Reshaping a minibinder against thioredoxin

The target is bacterial thioredoxin: MNQVKPLEITDDEFSSLVLGAQGIAVVDFWAPWCGPCLTMAPVLEAFALENAGRVRVFKLDVDQNPKTAEKYDIQSIPTLVFFKDGVLAEIHVGTLSAESLRQRLAALTED

The starting minibinder is: NEEEEKEKLFRRLQKIIRKIIKKILKKFFKKNGIDEKSEDAKELMQIVALSAYKALKKAIFAQ

Predicted starting complex, target first:
Amino acid sequence: MNQVKPLEITDDEFSSLVLGAQGIAVVDFWAPWCGPCLTMAPVLEAFALENAGRVRVFKLDVDQNPKTAEKYDIQSIPTLVFFKDGVLAEIHVGTLSAESLRQRLAALTED
Amino acid sequence: NEEEEKEKLFRRLQKIIRKIIKKILKKFFKKNGIDEKSEDAKELMQIVALSAYKALKKAIFAQ
């Protein structure tokens, strides 16, 4: 499945969609009340579209999905967590620019 | 500035630790005939990486 925009996922979907899949995935831990999270949303939308087929982008609302948020010790949002072939690759606390997202995708692709 | 430097350090150390974990666990899997793409191997790699990153985050950000 080629994702062309970020997909909202839940605690129940996380294992199959993120941990059980091959390739590169990015999970945006966010909440609707988080101003910086909302500012980053269009950046992630553009990133997902630009890199369709190369990266899967997910969003997980930490208020609705406390189990996954606790698993990854999410203490502030946004937090972006990167996976390659279902294995944790990087945790980034805070926002990322479009260029920073592209750099991380490039690094994980070469990994 | 200080926060930016902590983020750069966190990223750098995660890259180093990830390389070390992959190297050690790949050698272990090969020696023991374990498929590195198996569910058990992937879960072990996930647990080790997450534990290390949590400890790093606490150390760098005083959490």

All structures and binding effects here are computed predictions, not measurements.

Does the K15R, Q46N candidate bind less well than the starting design? Prediction: no, it binds far better. Binder position 15 makes no steady contact either way. At 46, glutamine hydrogen-bonds to the target's Tyr72 and Leu88 backbone, whereas asparagine bonds to the backbones of Gly86 and Leu88 and rests against Val87. The shorter amide may suit this backbone better, though neither replacement is tested alone. Both enter the baseline, the best design so far.

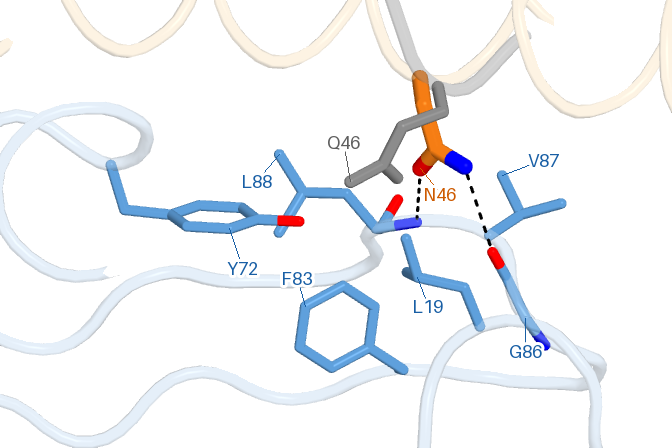
Q46N near target Tyr72, Gly86 and Leu88, with the old side chain gray, the new one orange and target residues blue. Here and below, any dashes link polar atoms that lie close in one sampled model; the discussion ignores those that don't recur across predictions.

What does Q14F do to affinity? Prediction: it leaves it about unchanged. The binder's Gln14 lies against target Glu90 and Ile91 and hydrogen-bonds to the Ile91 backbone. Phenylalanine cannot make that bond and meets target Ala89 in a shifted pose. New contacts, including binder Arg18 against target Val87, may offset the losses. The baseline stays.

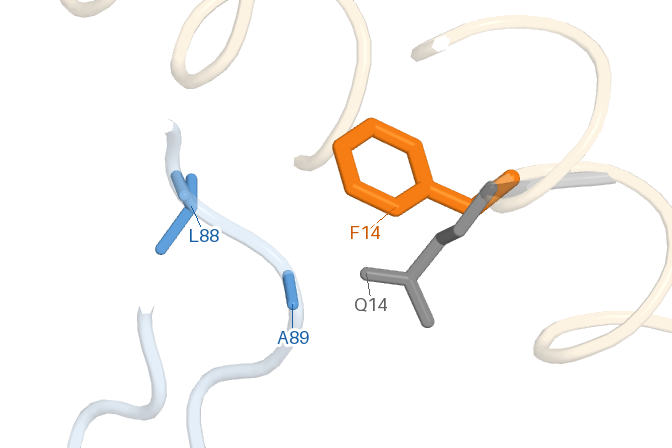
Q14F near target Leu88 and Ala89, with the old binder overlaid on the new pose.

Relative to the baseline, would L50K with Y53V raise or lower binding? Prediction: lower it, most likely. Binder Lys50 puts a positive charge beside the target's Lys71. Val53 reaches only target Ile91, where tyrosine also covered Leu88 and Ala89. Repulsion and lost coverage could both contribute, and neither replacement is kept.

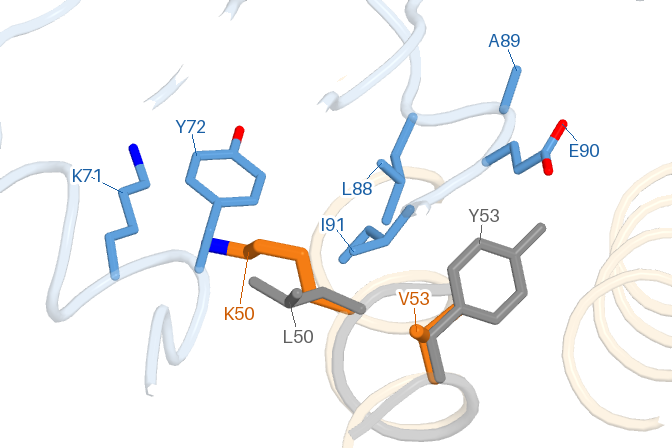
L50K and Y53V near target Lys71, Leu88 and Ile91.

Could Y53F cost the binder some of its grip? Prediction: no, the grip tightens. Removing the hydroxyl sacrifices a hydrogen bond to the target's Ala89 backbone, but the ring still covers Leu88, Ala89 and Ile91, and binder Ala49 now meets target Leu88. This nonpolar patch seems to value close packing over that bond. Phe53 joins the baseline.

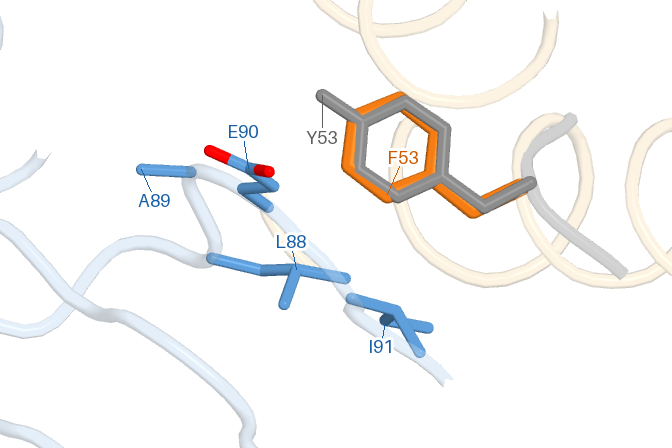
Y53F near target Leu88, Ala89 and Ile91.

Would Q14E with K54H compromise the binder's hold? Prediction: yes, severely. Binder Glu14 loses glutamine's backbone bond and only grazes target Ile91, while His54 bonds to the target backbone at Asp73 instead of Lys71. The pose shifts, and binder Arg11 loses its salt bridge to target Glu90. Either replacement could be responsible, and both are dropped.

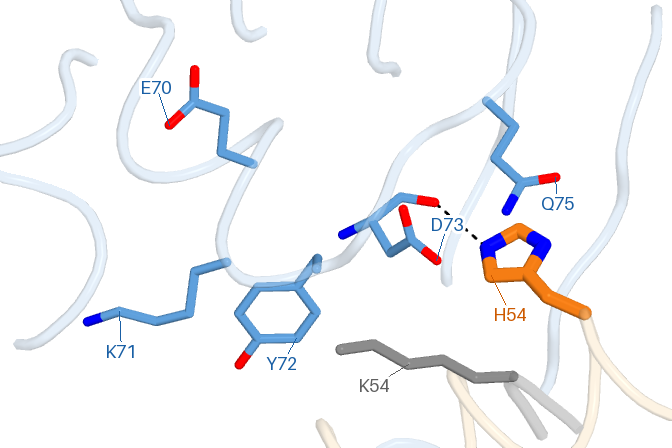
K54H near target Lys71, Asp73 and Gln75.

So if I introduce R11E and Q14V, does binding go down? Prediction: yes, it drops sharply. Binder position 11 swaps its salt bridge with target Glu90 for one with Arg104 and gains a hydrogen bond to His92. Val14 touches target Ile91 but cannot replace glutamine's bond. The binder's second helix also loses contacts with target Leu88 and Ala89, which may outweigh the new pairing. The baseline stands.

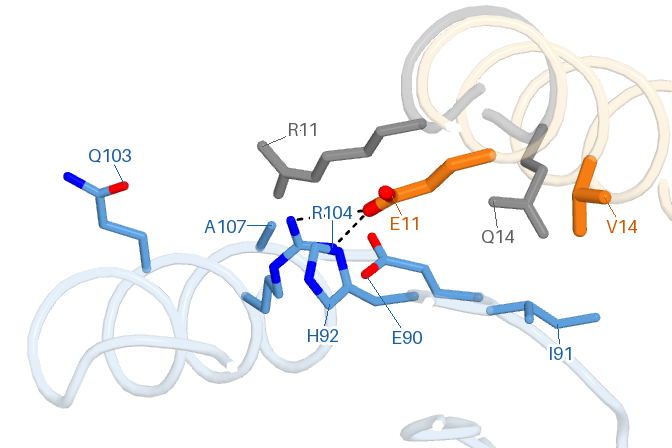
R11E and Q14V near target Glu90, Ile91, His92 and Arg104.

Does the K42H candidate bind less well than the baseline? Prediction: no, about as well. Histidine leans on target Val87 just as lysine does, suggesting that this contact does not require lysine. The replacement is not kept.

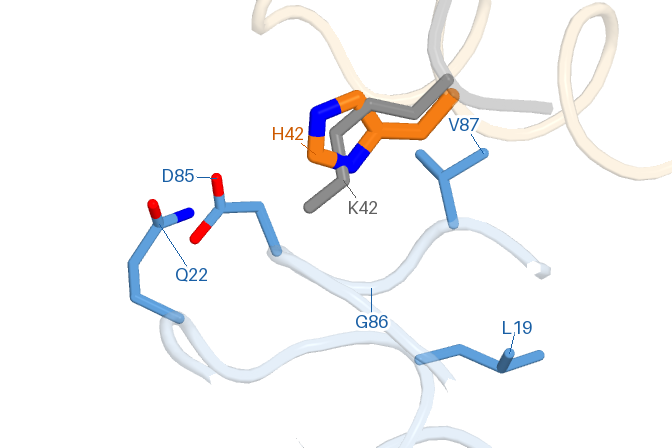
K42H near target Gly86 and Val87.

What do K42A and L50K together do to affinity? Prediction: they lower it greatly. The binder's small Ala42 hardly reaches target Val87, and Lys50 gives up leucine's contact with target Leu88. Binder Lys54 also loses its bond to the target's Lys71 backbone. Thinner nonpolar packing is a plausible cause, and both replacements are discarded.

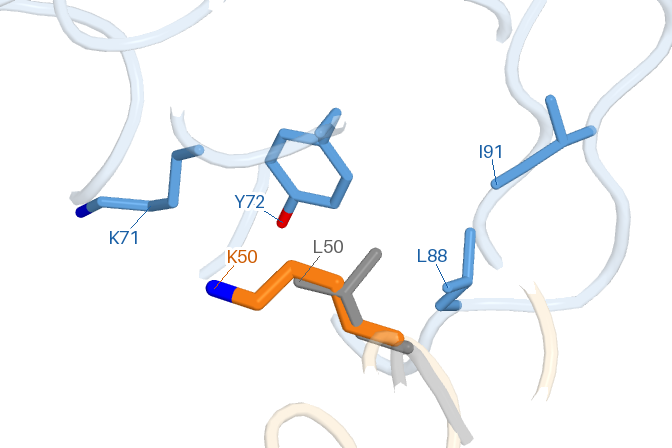
L50K near target Lys71, Tyr72 and Leu88.

Would E7L with I47E be expected to raise or lower binding? Prediction: raise it, most likely. The binder's Glu7 only brushes target His92 and Val93, whereas leucine settles against Val93, a natural nonpolar partner. Binder position 47 has no steady target contact before or after. Leu7 offers the visible explanation, but its effect is not isolated. Both replacements join the baseline.

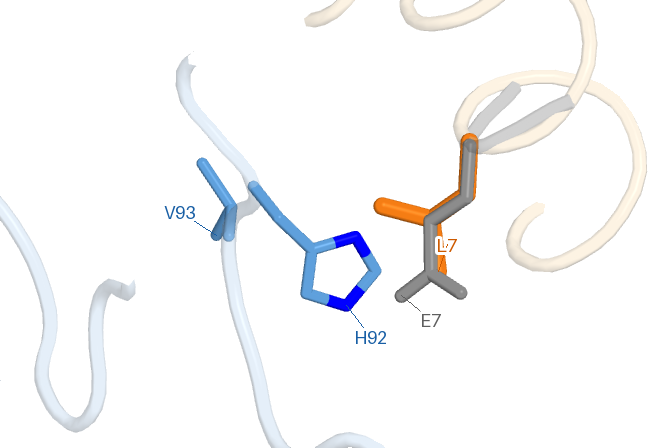
E7L near target His92 and Val93.

Could N1S with F10Y cost the binder some grip? Prediction: no, the grip stays much as before. The binder's first residue makes no lasting contact in either form, and Tyr10 sits on target Ile91 as phenylalanine does, with no evident gain from its hydroxyl. Neither is carried forward.

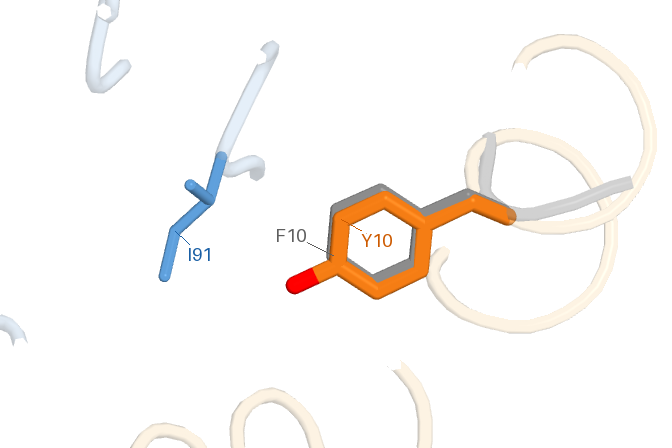
F10Y near target Ile91.

Would K22I with F53E compromise the hold? Prediction: yes, badly. In the baseline, binder Lys22 forms a salt bridge with target Asp111, and Phe53 covers target Leu88, Ala89 and Ile91. The candidate cannot be placed reliably, so its contacts are unknown. Removing a charge pair and bringing a carboxylate to a nonpolar patch could each hurt. Both are dropped.

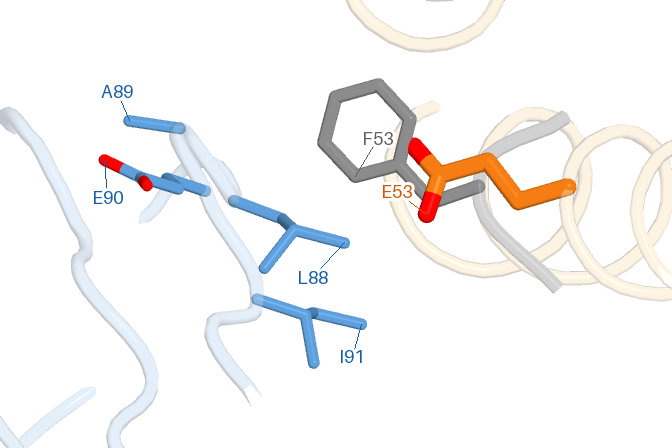
F53E with target Leu88, Ala89 and Ile91.

If I introduce L7I, does binding go down? Prediction: no, it holds steady. Isoleucine only skims target His92 and Val93, so leucine's closer contact with Val93 appears dispensable. The baseline keeps Leu7.

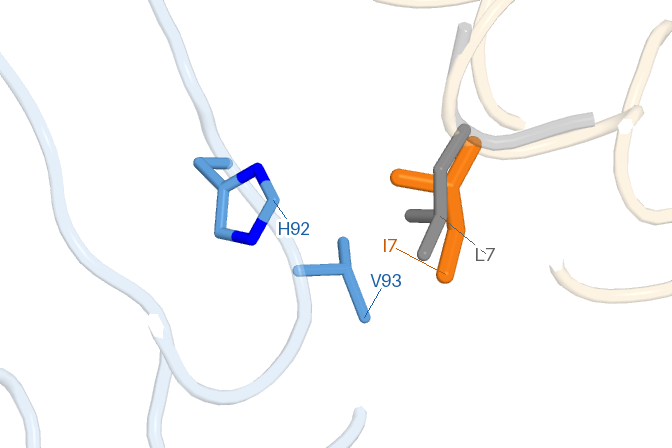
L7I near target His92 and Val93.

Does the L50Y candidate bind less well than the baseline? Prediction: yes, less well. Tyrosine keeps leucine's contacts with target Lys71 and Tyr72 but loses Leu88. It hydrogen-bonds to the target's Lys71 backbone, while binder Lys54 loses its own bond there. The larger ring probably fits this space less well, and Leu50 stays.

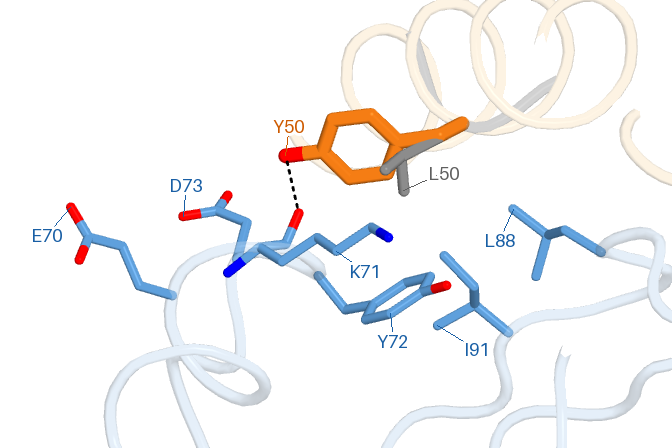
L50Y near target Lys71, Tyr72 and Leu88.

What does Q14M do to affinity? Prediction: it lowers it greatly. Methionine lacks the amide that bonds to the target's Ile91 backbone and scarcely reaches Leu88 and Ala89. The pose shifts, taking binder Phe10 off target Ile91 and moving binder Lys22 from target Asp111 to Asp85. Gln14 seems to help set the pose and is retained, though the contacts do not fully explain why phenylalanine is tolerated.

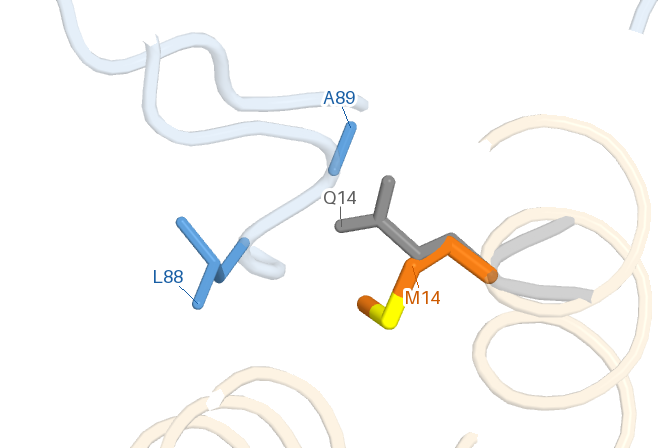
Q14M near target Leu88 and Ala89, with the old binder overlaid on the new pose.

Relative to the baseline, would K57R raise or lower binding? Prediction: probably neither. Arginine preserves lysine's salt bridge and backbone hydrogen bond with target Asp73 and adds a bond to the Tyr72 backbone. Either positive side chain seems sufficient, and Lys57 remains.

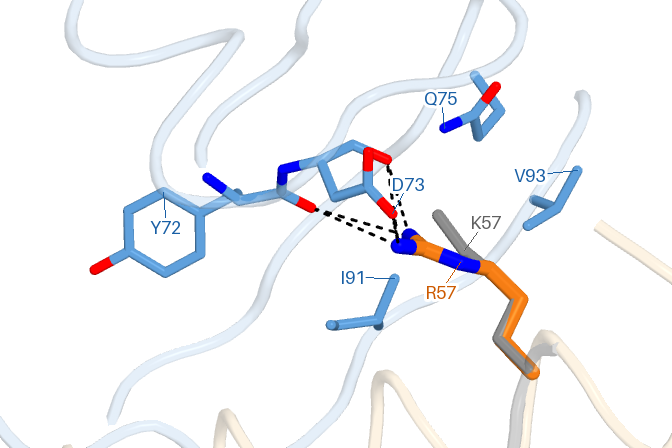
K57R near target Tyr72 and Asp73.

Could A49G with F53L cost the binder some grip? Prediction: yes, the grip loosens. Binder Gly49 nearly loses touch with target Leu88, and Leu53 meets target Leu88 and Ile91 but misses Ala89. Both remove nonpolar surface, and glycine also tends to destabilize helices, so either could contribute. Neither is kept.

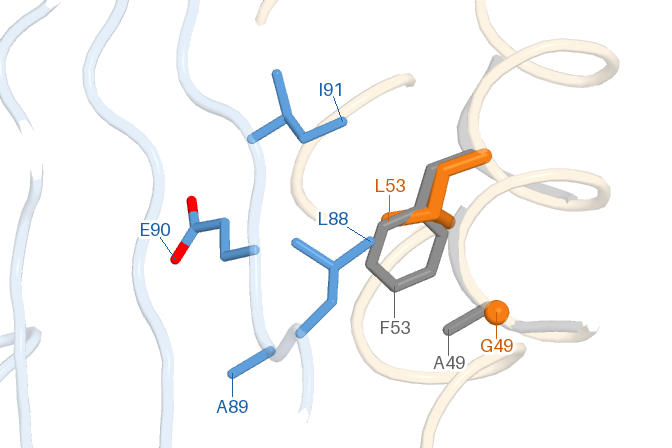
A49G and F53L near target Leu88, Ala89 and Ile91.

Would N46M with K57Q compromise the hold? Prediction: yes, by a wide margin. Binder Met46 touches target Phe83, Val87 and Leu88 but forfeits asparagine's backbone bonds. The neutral Gln57 loses both the salt bridge and the hydrogen bond to target Asp73. The added packing apparently cannot repay these polar losses, and the baseline stands.

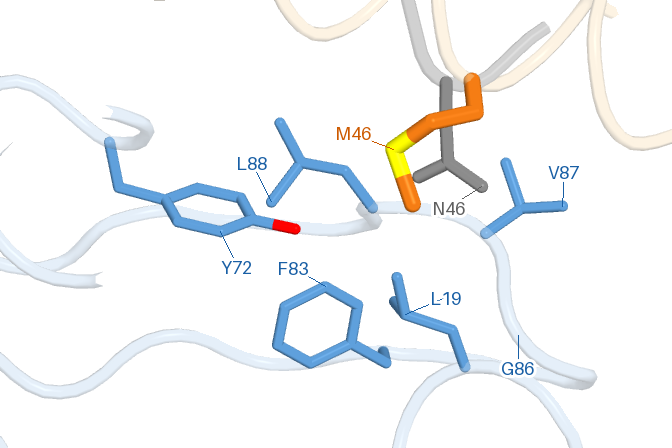
N46M near target Phe83, Gly86, Val87 and Leu88.

So if I introduce K42R, does binding go down? Prediction: no, it stays about level. In this baseline, binder Lys42 bonds to the target's Leu19 backbone and lies against Gly86 and Val87. Arginine keeps only the Val87 contact, suggesting the others add little. Lys42 stays.

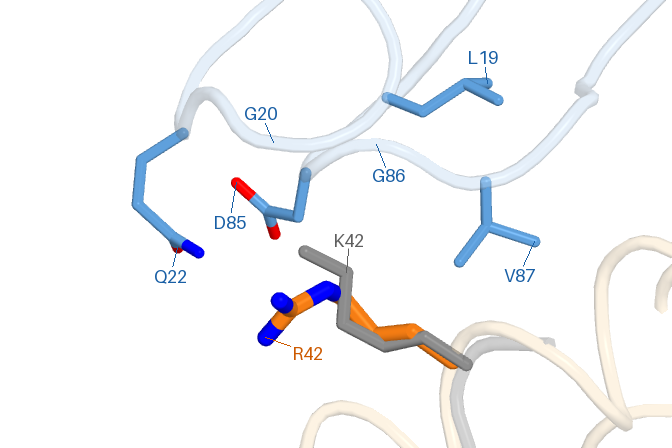
K42R near target Leu19, Gly86 and Val87.

Does the L7V, R11K candidate bind less well than the baseline? Prediction: no, about as well. Binder Val7 makes only glancing contact with target His92 and Val93. Lys11 remains beside the like-charged target Arg104 and lacks arginine's salt bridge to Glu90, so that bridge appears optional. Neither replacement is adopted.

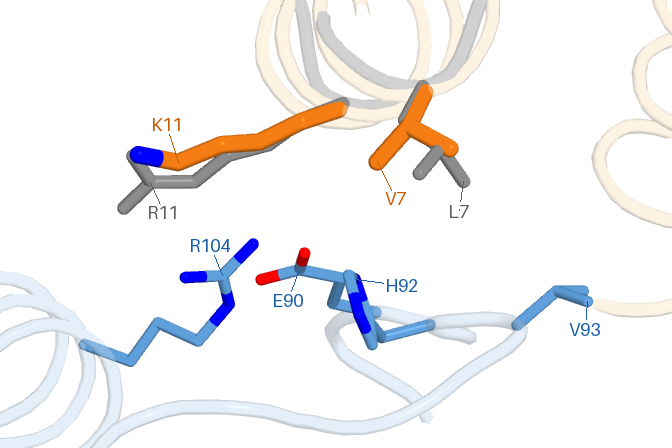
L7V and R11K near target Glu90, Val93 and Arg104.

The best design overall carries E7L, K15R, Q46N, I47E and Y53F. It has a confidently modelled interface and is predicted to bind far better than the starting design.

Its sequence is: NEEEEKLKLFRRLQRIIRKIIKKILKKFFKKNGIDEKSEDAKELMNEVALSAFKALKKAIFAQ

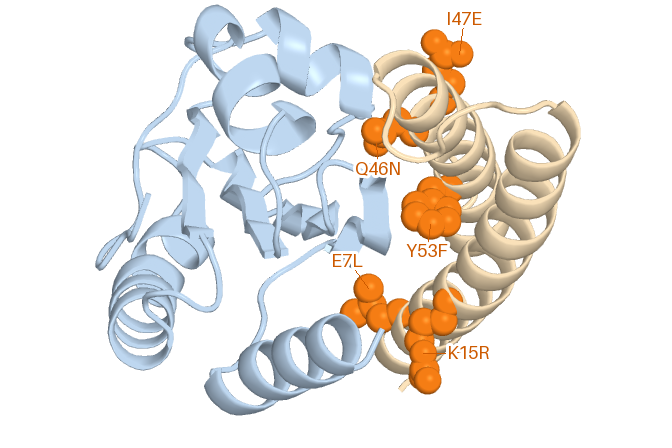
The final complex, with the target pale blue, the binder pale orange and side chains that differ from the start as orange spheres.

The predictions favor a binder that covers the target's strand from Val87 to Ile91 with nonpolar side chains while hydrogen-bonding to its exposed backbone. On the binder, that means phenylalanine at 53, the only improvement isolated by a single replacement, supported by Leu50, Ala49 and an aromatic ring at 10. Amides supply the backbone bonds: Asn46 to target Gly86 and Leu88, and Gln14 to target Ile91.

Around that core, the predictions favor lysine or arginine at binder position 57, facing target Asp73, while positions 7, 11 and 42 tolerate similar side chains. They argue against methionine at 14 and tyrosine at 50. Paired replacements, whose effects cannot be separated, also caution against charge at 50 or 53, smaller side chains at 49 or 53, and trading the backbone bonds at 46 for nonpolar bulk.